# A Nanobody Meets a Metal-Sulfur Cluster Assembly Factor

The target is a metal-sulfur cluster assembly factor from Bacteroidota, and the sequence shown may be one domain of it. The binder is a nanobody, a single antibody domain that reaches its target mainly through three loops, CDR1 to CDR3. Every structure and every binding effect described here is computed; none has been measured in a laboratory.

Target sequence: METKAPDTLERVLETLKYIIDPEIGINIVDLGLVYKVTAEEERIYIELTLTTKGCPMSGTITTATQQILKRMFPTHGIEVELVWWPMWSPELITDEGRRQLDKM

Starting nanobody: QVQLQESGGGLVQAGGSLRLSCAASGSNLSRNAMGWYRQAPGKQREFVAISEGVLRAYAGSVKGRFTISRDNAKNTVYLQMNSLEPEDTAVYYCNVNRDGVRYWGQGTQVTVSA

Co-folded model of the target and the binder:
């Protein structure tokens, strides 16, 4: 299979991996914080969670996500919604996230 | 190496439902990104849905109609397709990304009649 140019959804998923949880130092995808992504023609919708409810970093991660996606996808409306179900747990961390944590 | 087998395609009337299955063999893929692409005649293959850990991602064209799920005990990913439209007619391909290498199934035909 030859590699195709990334479509919008693939580009969104790749972009999200640049957003780092400042407390843990792992990107939000590999930390298991991104629950849902929908890439529409003029809208990108994202459901995020956080490692703890009431964390003072909640506004920071949400704002960074909106700002970075707005910059990378200027023709799309960016909607980021915080969700709390299912409740986050360390079991949601990806294999790549665990490898990075092991290096720390 | 990794082999993927799609099933569940067929002919269905508009408004109907189908459930596609993709069984993987050769390795446990519970933590790998697995997903679905589709290709209609004369068009580029397009991304439909992907599952990676807890993450579920969808193309906007299938939003609210398709749901991706996994059964890790069976090493299988599913695509539940509801409210099918003729525009969903395509060959649907299963895909897994393992260690930077993409593996593809042979595809299953879905045809939606008006």
């Amino acid at each position: 299979m030859e590699t195709k140019a990334p479509d919008t959804l693939e580009r969104v998923l790749e972009t999200l991996k640049y957003i780092i949880d400042p407390e843990i130092g792992i990107n939000i995808v590999d930390l298991g914080l991104v629950y849902k992504v929908t890439a529409e023609e003029e809208r990108i919708y994202i459901e995020l969670t956080l490692t703890t409810k009431g964390c003072p970093m909640s506004g920071t991660i949400t704002t960074a996500t909106q700002q970075i996606l707005k910059r990378m996808f200027p023709t799309h409306g960016i909607e980021v919604e915080l969700v709390w179900w299912p409740m986050w747990s360390p079991e949601l961390i990806t294999d790549e996230g665990r490898r990075q944590l092991d290096k720390m | 190496q990794v082999q993927l087998q799609e099933s569940g395609g067929g002919l269905v009337q508009a408004g109907g439902s189908l459930r596609l299955s993709c069984a993987a063999s050769g390795s446990n893929l519970s933590r790998n990104a697995m997903g679905w692409y589709r290709q209609a005649p004369g068009k580029q293959r397009e991304f439909v849905a992907i599952s990676e850990g807890v993450l579920r991602a969808y193309a906007g064209s299938v939003k609210g109609r398709f749901t991706i799920s996994r059964d890790n005990a069976k090493n299988t990913v599913y695509l539940q397709m509801n409210s099918l439209e003729p525009e969903d007619t395509a060959v649907y391909y299963c895909n897994v990304n393992r260690d930077g290498v993409r593996y593809w199934g042979q595809g299953t035909q879905v045809t939606v009649s008006a």

Residues are numbered sequentially along each chain, not by an antibody scheme.

In the starting model, the nanobody's CDR2 does much of the work. Its Leu55 packs against target Val34 and Lys36, Val54 against Gly32, Tyr35 and Leu92, and Ala57 against Leu9, Leu13 and Val37. The backbone of binder residues 56, 58 and 60 hydrogen-bonds with the target strand around Tyr35, Val37 and Ala39. Charged residues work around this center: Arg31 in CDR1 pairs with target Asp95, Arg102 in CDR3 with Glu10, and framework Lys63 with Glu40.

Each round tests one or more substitutions on the template, the best design so far. The template changes only when a variant is predicted to be better.

## Round 1: R31I and L55E

What happens when Arg31 in CDR1 becomes isoleucine and Leu55 in CDR2 becomes glutamate?

Prediction: the pair is strongly deleterious, and the template stays. Arg31 had a salt bridge with target Asp95, and Leu55 packed on Val34 and Lys36. The variant has no reliable pose, so its new contacts are unknown. One likely factor is that isoleucine has no charge to pair with Asp95, but the two effects cannot be separated.

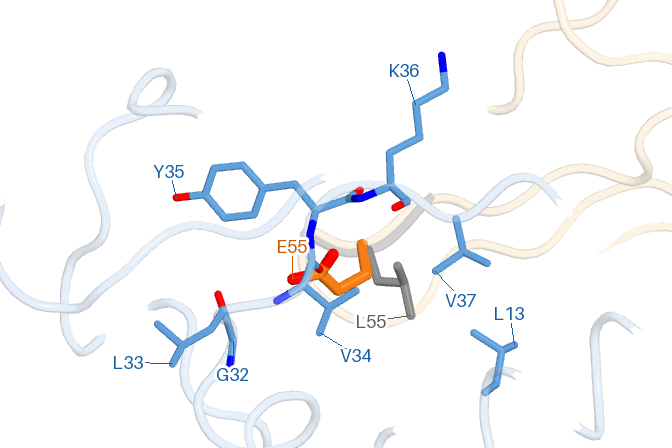
Close-up of L55E, with the variant laid onto the earlier design's pose: old side chain gray, new one orange, and target residues, including Val34 and Lys36, blue. Each close-up shows one of several predicted models, with close polar atoms joined by dashes; the text follows the consensus of the predictions, so the two can differ.

## Round 2: R102W

Arg102 sits in CDR3. Can tryptophan replace it?

Prediction: this is a far poorer predicted binder, so the template is unchanged. Arg102 formed a salt bridge with target Glu10. Tryptophan is large and aromatic but uncharged, so the loss of that pairing may explain the drop. The model gives no trustworthy placement for the new side chain.

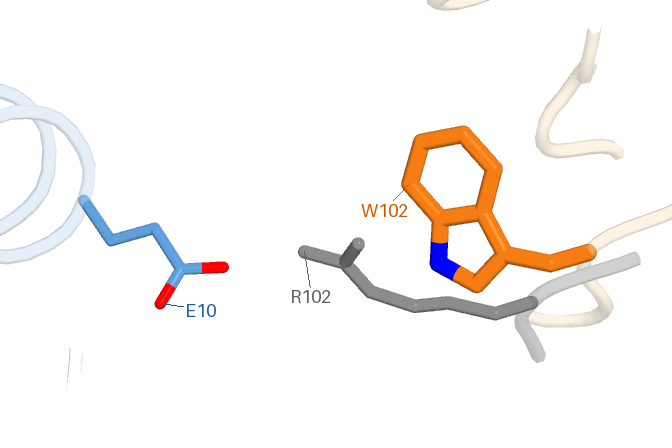
Close-up of R102W beside target Glu10.

## Round 3: Y58S

Tyr58 lies in CDR2. What does a small serine do there?

Prediction: the modelled interaction gets much weaker, and the template is kept. Tyr58 packed on target Lys36, while its backbone hydrogen-bonded with Val37 and Ala39. Serine keeps a hydroxyl but loses the aromatic ring, so it probably covers less of the surface. How the variant would sit remains unclear.

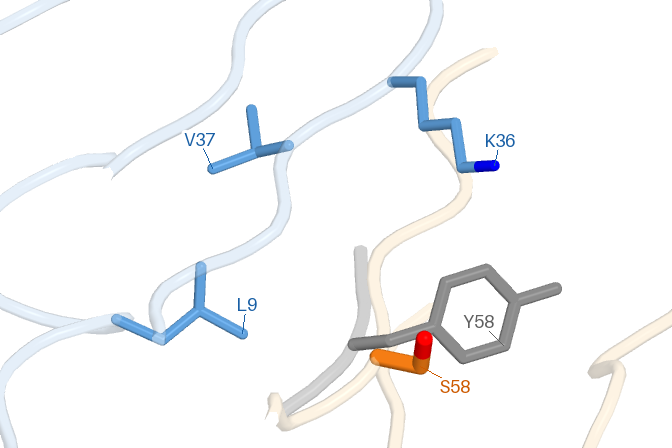
Close-up of Y58S near target Leu9, Lys36 and Val37.

## Round 4: I50T and L55Y

Both positions are in CDR2. How does the design fare with threonine at 50 and tyrosine at 55?

Prediction: the double variant comes out far behind, and the template stands. Ile50 had only a light contact with target Leu13, whereas Leu55 packed on Val34 and Lys36. Tyrosine is bulkier and more polar than leucine, which may suit that site poorly. With two changes and no dependable pose, the blame cannot be assigned.

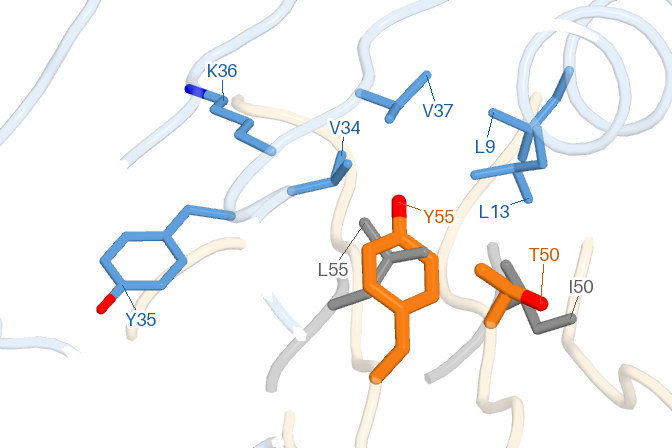
Close-up of L55Y and I50T, with target Leu13, Val34 and Lys36 among the residues drawn.

## Round 5: L55F

Now position 55 changes alone. Is phenylalanine, greasy but larger, an acceptable stand-in for leucine?

Prediction: no, binding is greatly reduced in the model, and the template remains. Leucine's packing on target Val34 and Lys36 is not replaced by anything that can be read with confidence. Since phenylalanine is also hydrophobic, the difficulty may be its size and shape.

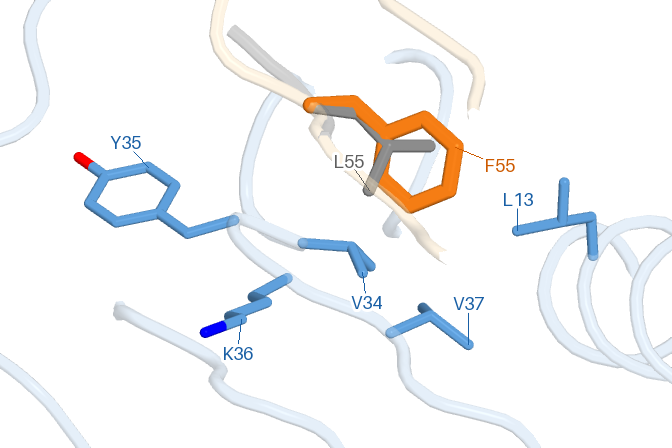
Close-up of L55F, with the variant laid onto the earlier design's pose near target Val34, Tyr35 and Lys36.

## Round 6: R56M

Arg56 is another CDR2 residue. What if it becomes methionine?

Prediction: the substitution is strongly deleterious, and the template does not change. The listed contacts of Arg56 were backbone hydrogen bonds with target Tyr35 and Val37. Methionine also has a backbone able to form such bonds, so these contacts do not explain the result. The variant's own pose is too uncertain to help.

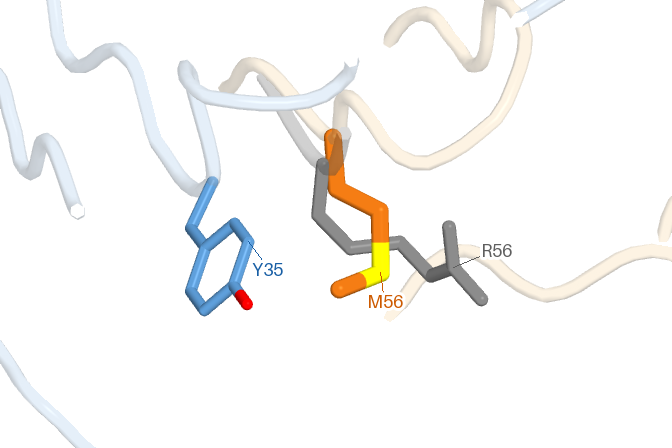
Close-up of R56M beside target Tyr35.

## Round 7: A57F and A59L

Two small CDR2 alanines grow at once, to phenylalanine and leucine. Does the added bulk help?

Prediction: the pair makes a much poorer predicted binder, and the template stays in place. Ala57 packed on target Leu9, Leu13 and Val37, while Ala59 only grazed Leu9 and Ala39. The larger side chains may not fit where alanine did. No firm pose emerges, and the round does not show which change matters more.

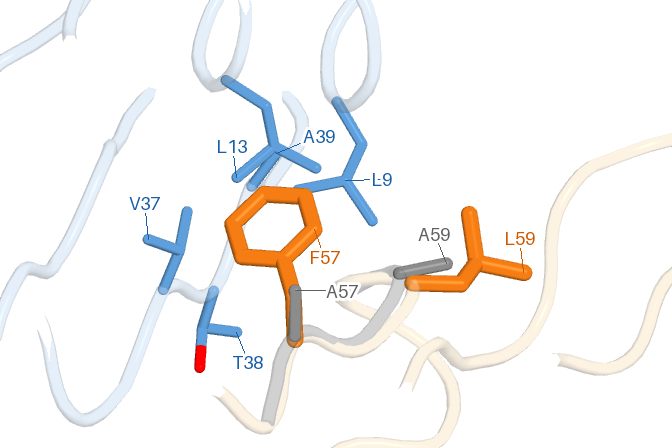
Close-up of A57F and A59L, with the variant laid onto the earlier design's pose near target Leu9, Leu13 and Val37.

## Round 8: R31F and R102P

Two arginines are replaced together, one in CDR1 and one in CDR3. Can the design do without both?

Prediction: it falls far behind, leaving the template as it was. Arg31 had paired with target Asp95, and Arg102 with Glu10. Neither phenylalanine nor proline carries a charge, so both salt bridges are presumably lost. The model is unsure of the complex, and the two contributions stay entangled.

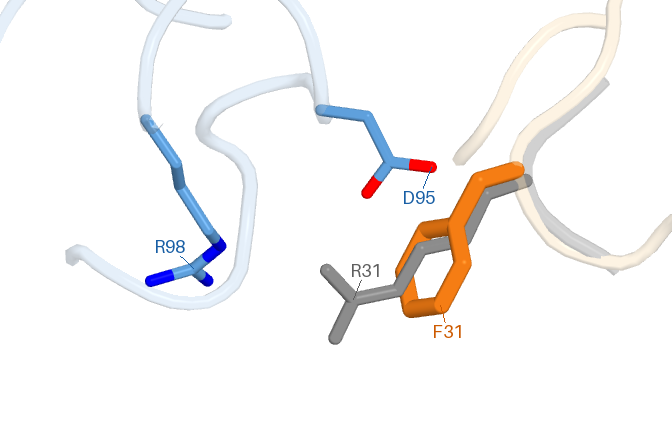
Close-up of R31F, with the variant laid onto the earlier design's pose near target Asp95 and Arg98.

## Round 9: I50M

Ile50 in CDR2 becomes methionine, a longer and more flexible hydrophobic residue. What follows?

Prediction: the substitution is about neutral, so the template is retained. Ile50 made only slight contact with target Leu13, and Met50 packs on it more fully. Both side chains are hydrophobic, which may be why the swap is tolerated, but the fuller contact brings no predicted gain.

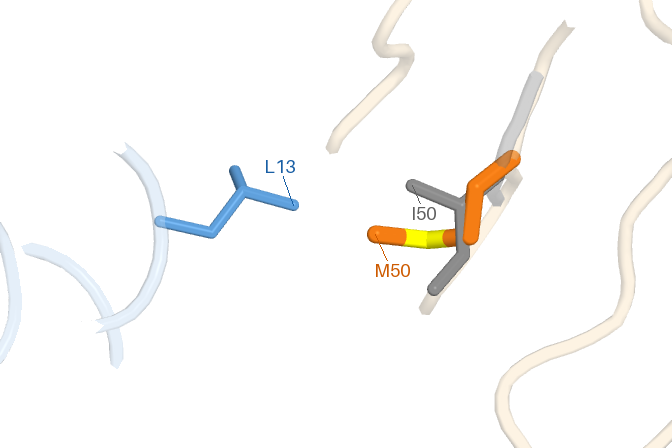
Close-up of I50M beside target Leu13.

## Round 10: L55I

Isoleucine has the same atoms as leucine, with the branch in a different place. Is that close enough at position 55?

Prediction: it is not, and the modelled interaction weakens greatly. The template keeps Leu55, which packs on target Val34 and Lys36. Size and greasiness barely change here, so side-chain shape is the likeliest reason. The variant's contacts cannot be stated with confidence.

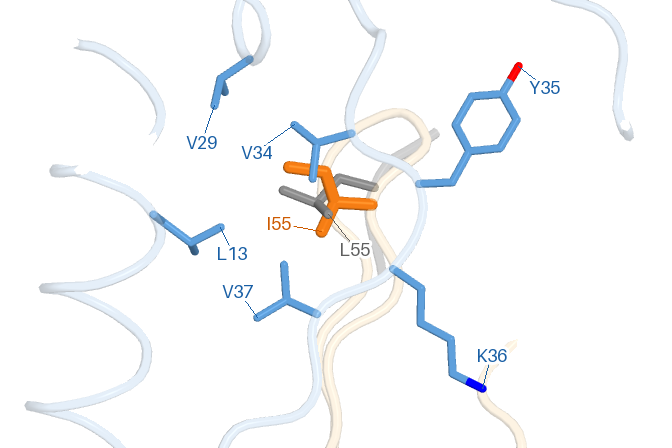
Close-up of L55I near target Val34, Tyr35 and Lys36.

## Round 11: Y58K

Position 58 in CDR2 returns, this time with lysine. Does a long, charged side chain serve?

Prediction: predicted binding is sharply reduced, and the template holds. Tyr58 packed on target Lys36 and hydrogen-bonded through its backbone with Val37 and Ala39. Lysine lacks the ring and would bring a positive charge near another one, a plausible source of trouble. Its actual placement is unresolved.

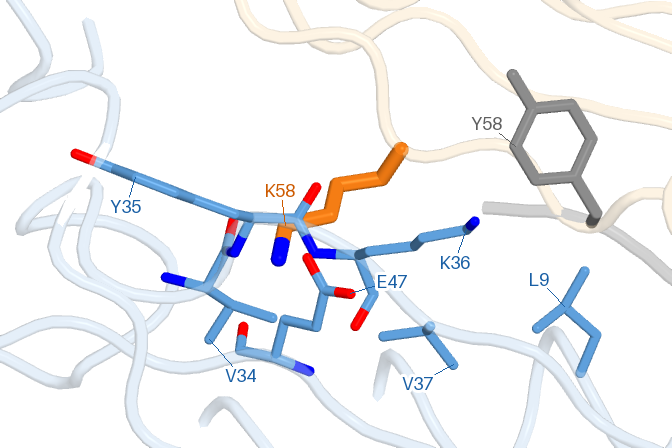
Close-up of Y58K, with the variant laid onto the earlier design's pose near target Lys36 and Val37.

## Round 12: I50M and A57S

I50M comes back, now joined by serine in place of Ala57. How does the combination do?

Prediction: it is a far poorer predicted binder, and the template is untouched. I50M alone was about neutral, so suspicion falls on A57S or on the combination. Ala57 packed on target Leu9, Leu13 and Val37, and serine's polar hydroxyl may be unwelcome among those hydrophobic residues. The pose is not dependable enough to check.

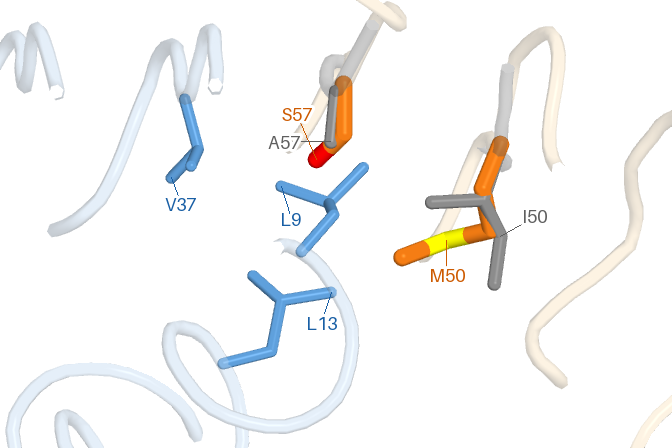
Close-up of A57S and I50M near target Leu9, Leu13 and Val37.

## Round 13: V54G

Val54 in CDR2 is cut back to glycine. How much does its side chain matter?

Prediction: binding is essentially unchanged, and the template is kept. Val54 packed on target Gly32, Tyr35 and Leu92, while Gly54 makes only glancing contact with Val34, Tyr35 and Leu92. Arg31 loses its salt bridge with Asp95 but gains a side-chain hydrogen bond to the backbone of Pro90 and packs on Thr94. These gains may offset the lost packing.

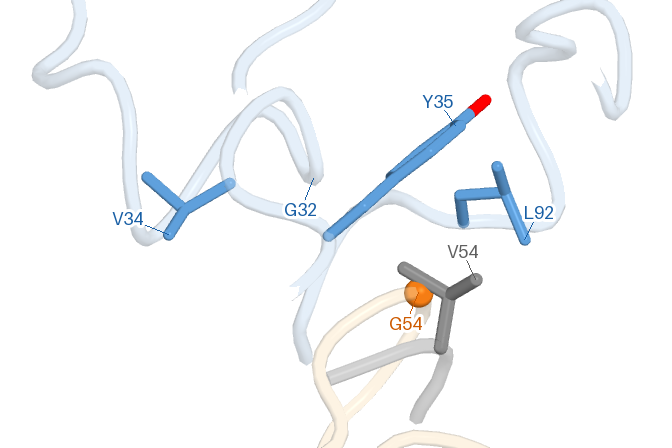
Close-up of V54G near target Gly32, Tyr35 and Leu92.

## Round 14: V54Q and L55I

L55I appears again, beside a glutamine at position 54. Does the company change its effect?

Prediction: the pair still comes out far behind, and the template remains. L55I alone already had this effect, so V54Q cannot be judged here. Val54 had packed on target Gly32, Tyr35 and Leu92, and Leu55 on Val34 and Lys36. Where the replacements would settle is uncertain.

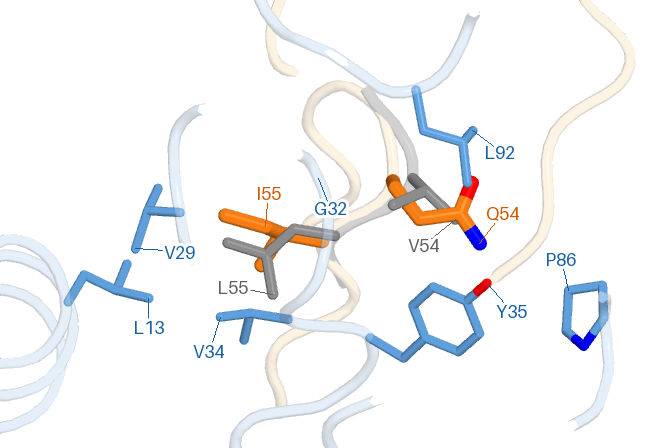
Close-up of L55I and V54Q, with target Gly32, Val34, Tyr35 and Leu92 among the residues drawn.

## Round 15: L29F and N97K

One substitution is in CDR1 and the other in CDR3, and neither original residue has a steady target contact. What do phenylalanine at 29 and lysine at 97 do?

Prediction: together they are strongly beneficial, and the variant becomes the new template. Lys97 forms salt bridges with target Glu10 and Glu14, where asparagine had no charge to offer. That pairing is a likely reason, and it comes despite the loss of Tyr37's hydrogen bond to Glu10. Phe29 still has no steady target contact, so its share is unknown.

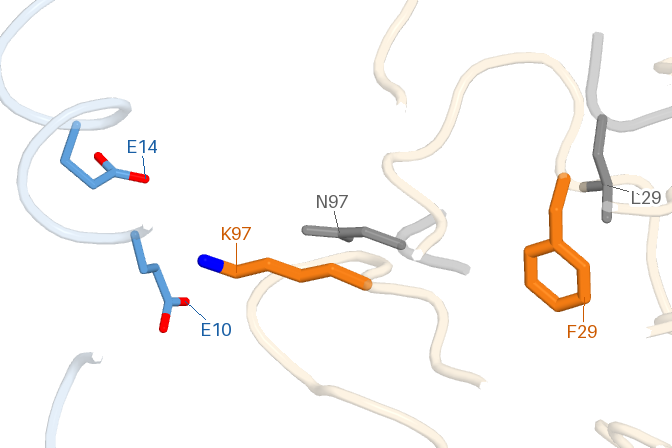
Close-up of N97K and L29F near target Glu10 and Glu14.

## Round 16: G53V

In the new template, Gly53 of CDR2 has no steady target contact. What does a valine side chain add?

Prediction: the modelled interaction gets much stronger, and this variant becomes the template. Val53 packs on target Leu92 and Thr94, probably because it supplies a hydrophobic surface that glycine lacks. Arg31 also gains a salt bridge with Glu91 and side-chain hydrogen bonds to the backbone of Glu91 and Ile93. Some contacts disappear, including Tyr58's packing on Lys36.

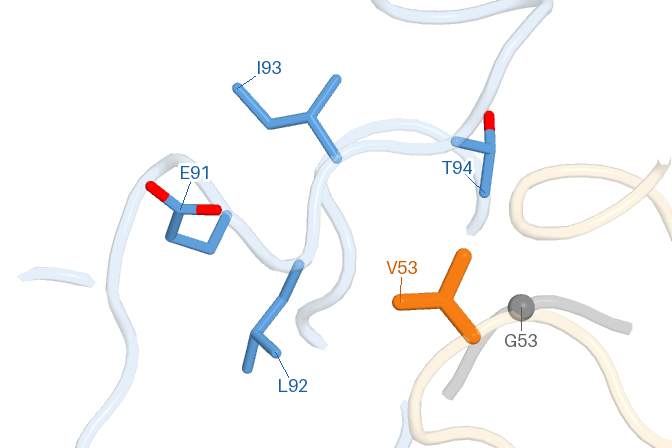
Close-up of G53V near target Glu91, Leu92, Ile93 and Thr94.

## Round 17: K97M

Lys97, introduced in round 15, becomes methionine. Is its charge needed?

Prediction: the substitution is strongly deleterious, and the template keeps lysine. Lys97 has a salt bridge with target Glu14, while Met97 has no steady target contact. Methionine is long but uncharged, so the missing charge is the natural suspect. Nearby, Val54 regains packing on Gly32, which evidently does not compensate in the model.

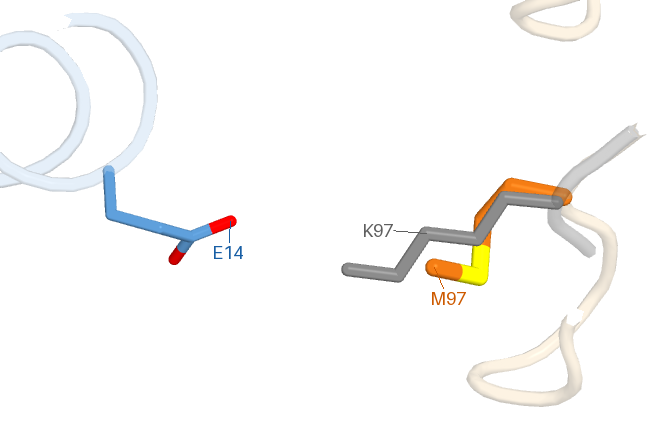
Close-up of K97M beside target Glu14.

## Round 18: L55G

Position 55 now loses its side chain altogether. Can the improved template bear that?

Prediction: it cannot, and the variant is a far poorer predicted binder. The template stays. Leu55 packs on target Val34, Tyr35 and Lys36, whereas Gly55 only brushes Leu9 and Val37. The nanobody also takes a different pose, perhaps because that packing helps hold it in place.

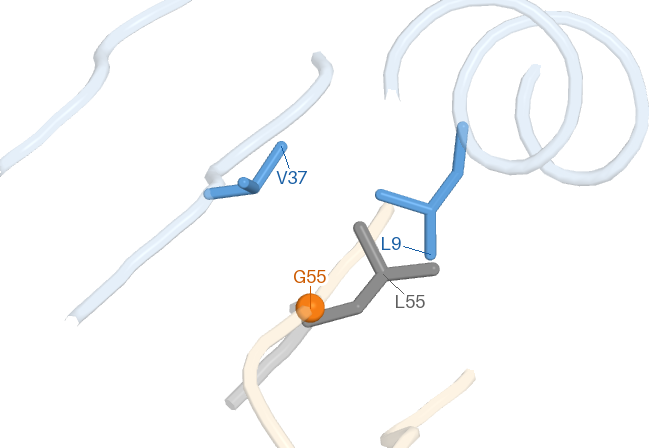
Close-up of L55G, with the old binder laid onto the new pose near target Leu9 and Val37.

## Round 19: A59P and D99P

Two prolines enter, one at Ala59 in CDR2 and one at Asp99 in CDR3. What is the combined effect?

Prediction: predicted binding is greatly reduced, and the template is left alone. Residue 59 touches target Leu9 and Ala39 lightly before and after. Asp99 gives up a salt bridge with Arg99, since proline has no charge, and Pro99 only skims that residue. Arg31 also loses its salt bridge with Glu91. The contacts point toward D99P, but neither change is tested alone.

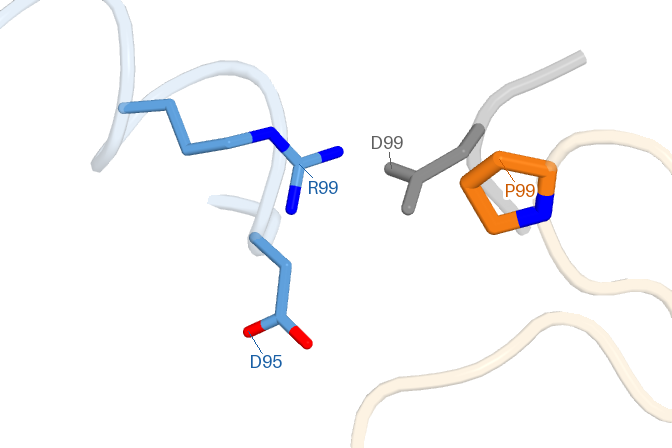
Close-up of D99P near target Asp95 and Arg99.

## The Best Design

The best predicted design is the template from round 16, which carries L29F, N97K and G53V. It comes out far ahead of the starting nanobody in the prediction, and its modelled interface is confident.

Final nanobody: QVQLQESGGGLVQAGGSLRLSCAASGSNFSRNAMGWYRQAPGKQREFVAISEVVLRAYAGSVKGRFTISRDNAKNTVYLQMNSLEPEDTAVYYCNVKRDGVRYWGQGTQVTVSA

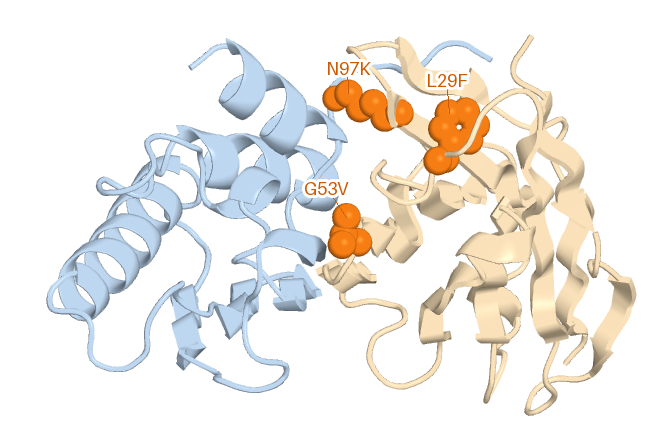
The whole final complex, with the target pale blue, the binder pale orange, and the side chains that differ from the start shown as orange spheres.

## What This Target Wants from a Binder

The predictions favor a snug, mostly hydrophobic CDR2 with well-placed charges around it. Leucine at binder position 55 is the clearest requirement. Phenylalanine, isoleucine and glycine each fail there alone, and glutamate and tyrosine fail in pairs, so both the side chain's presence and its shape seem to matter against target Val34, Tyr35 and Lys36.

Position 57 appears to want a small, nonpolar residue facing Leu9, Leu13 and Val37. Phenylalanine and serine both fared badly, though always alongside another change. Position 50 accepts isoleucine or methionine. Position 53 gains from valine against Leu92 and Thr94, while position 54 tolerates glycine.

Tyrosine is favored at 58, and both serine and lysine are predicted to be much worse. Its packing on Lys36 is absent from the best design, however, so contacts explain this preference only in part. Arginine is favored over methionine at 56, for reasons the contacts do not reveal.

The target's acidic residues reward positive charge. Lysine at 97 pairs with Glu14, and methionine there is costly in the prediction. Arginine at 102 pairs with Glu10, and tryptophan is a poor replacement. Arginine at 31 reaches Glu91 and Asp95, although its replacements were only tried in pairs. Aspartate at 99 may help by pairing with target Arg99, but that evidence too comes from a double change.

What the predictions advise against is resizing or reshaping Leu55, and removing the positive charges that face Glu10 and Glu14. Adding bulk or polarity at 57 also looks unwise, with the doubt that paired changes leave.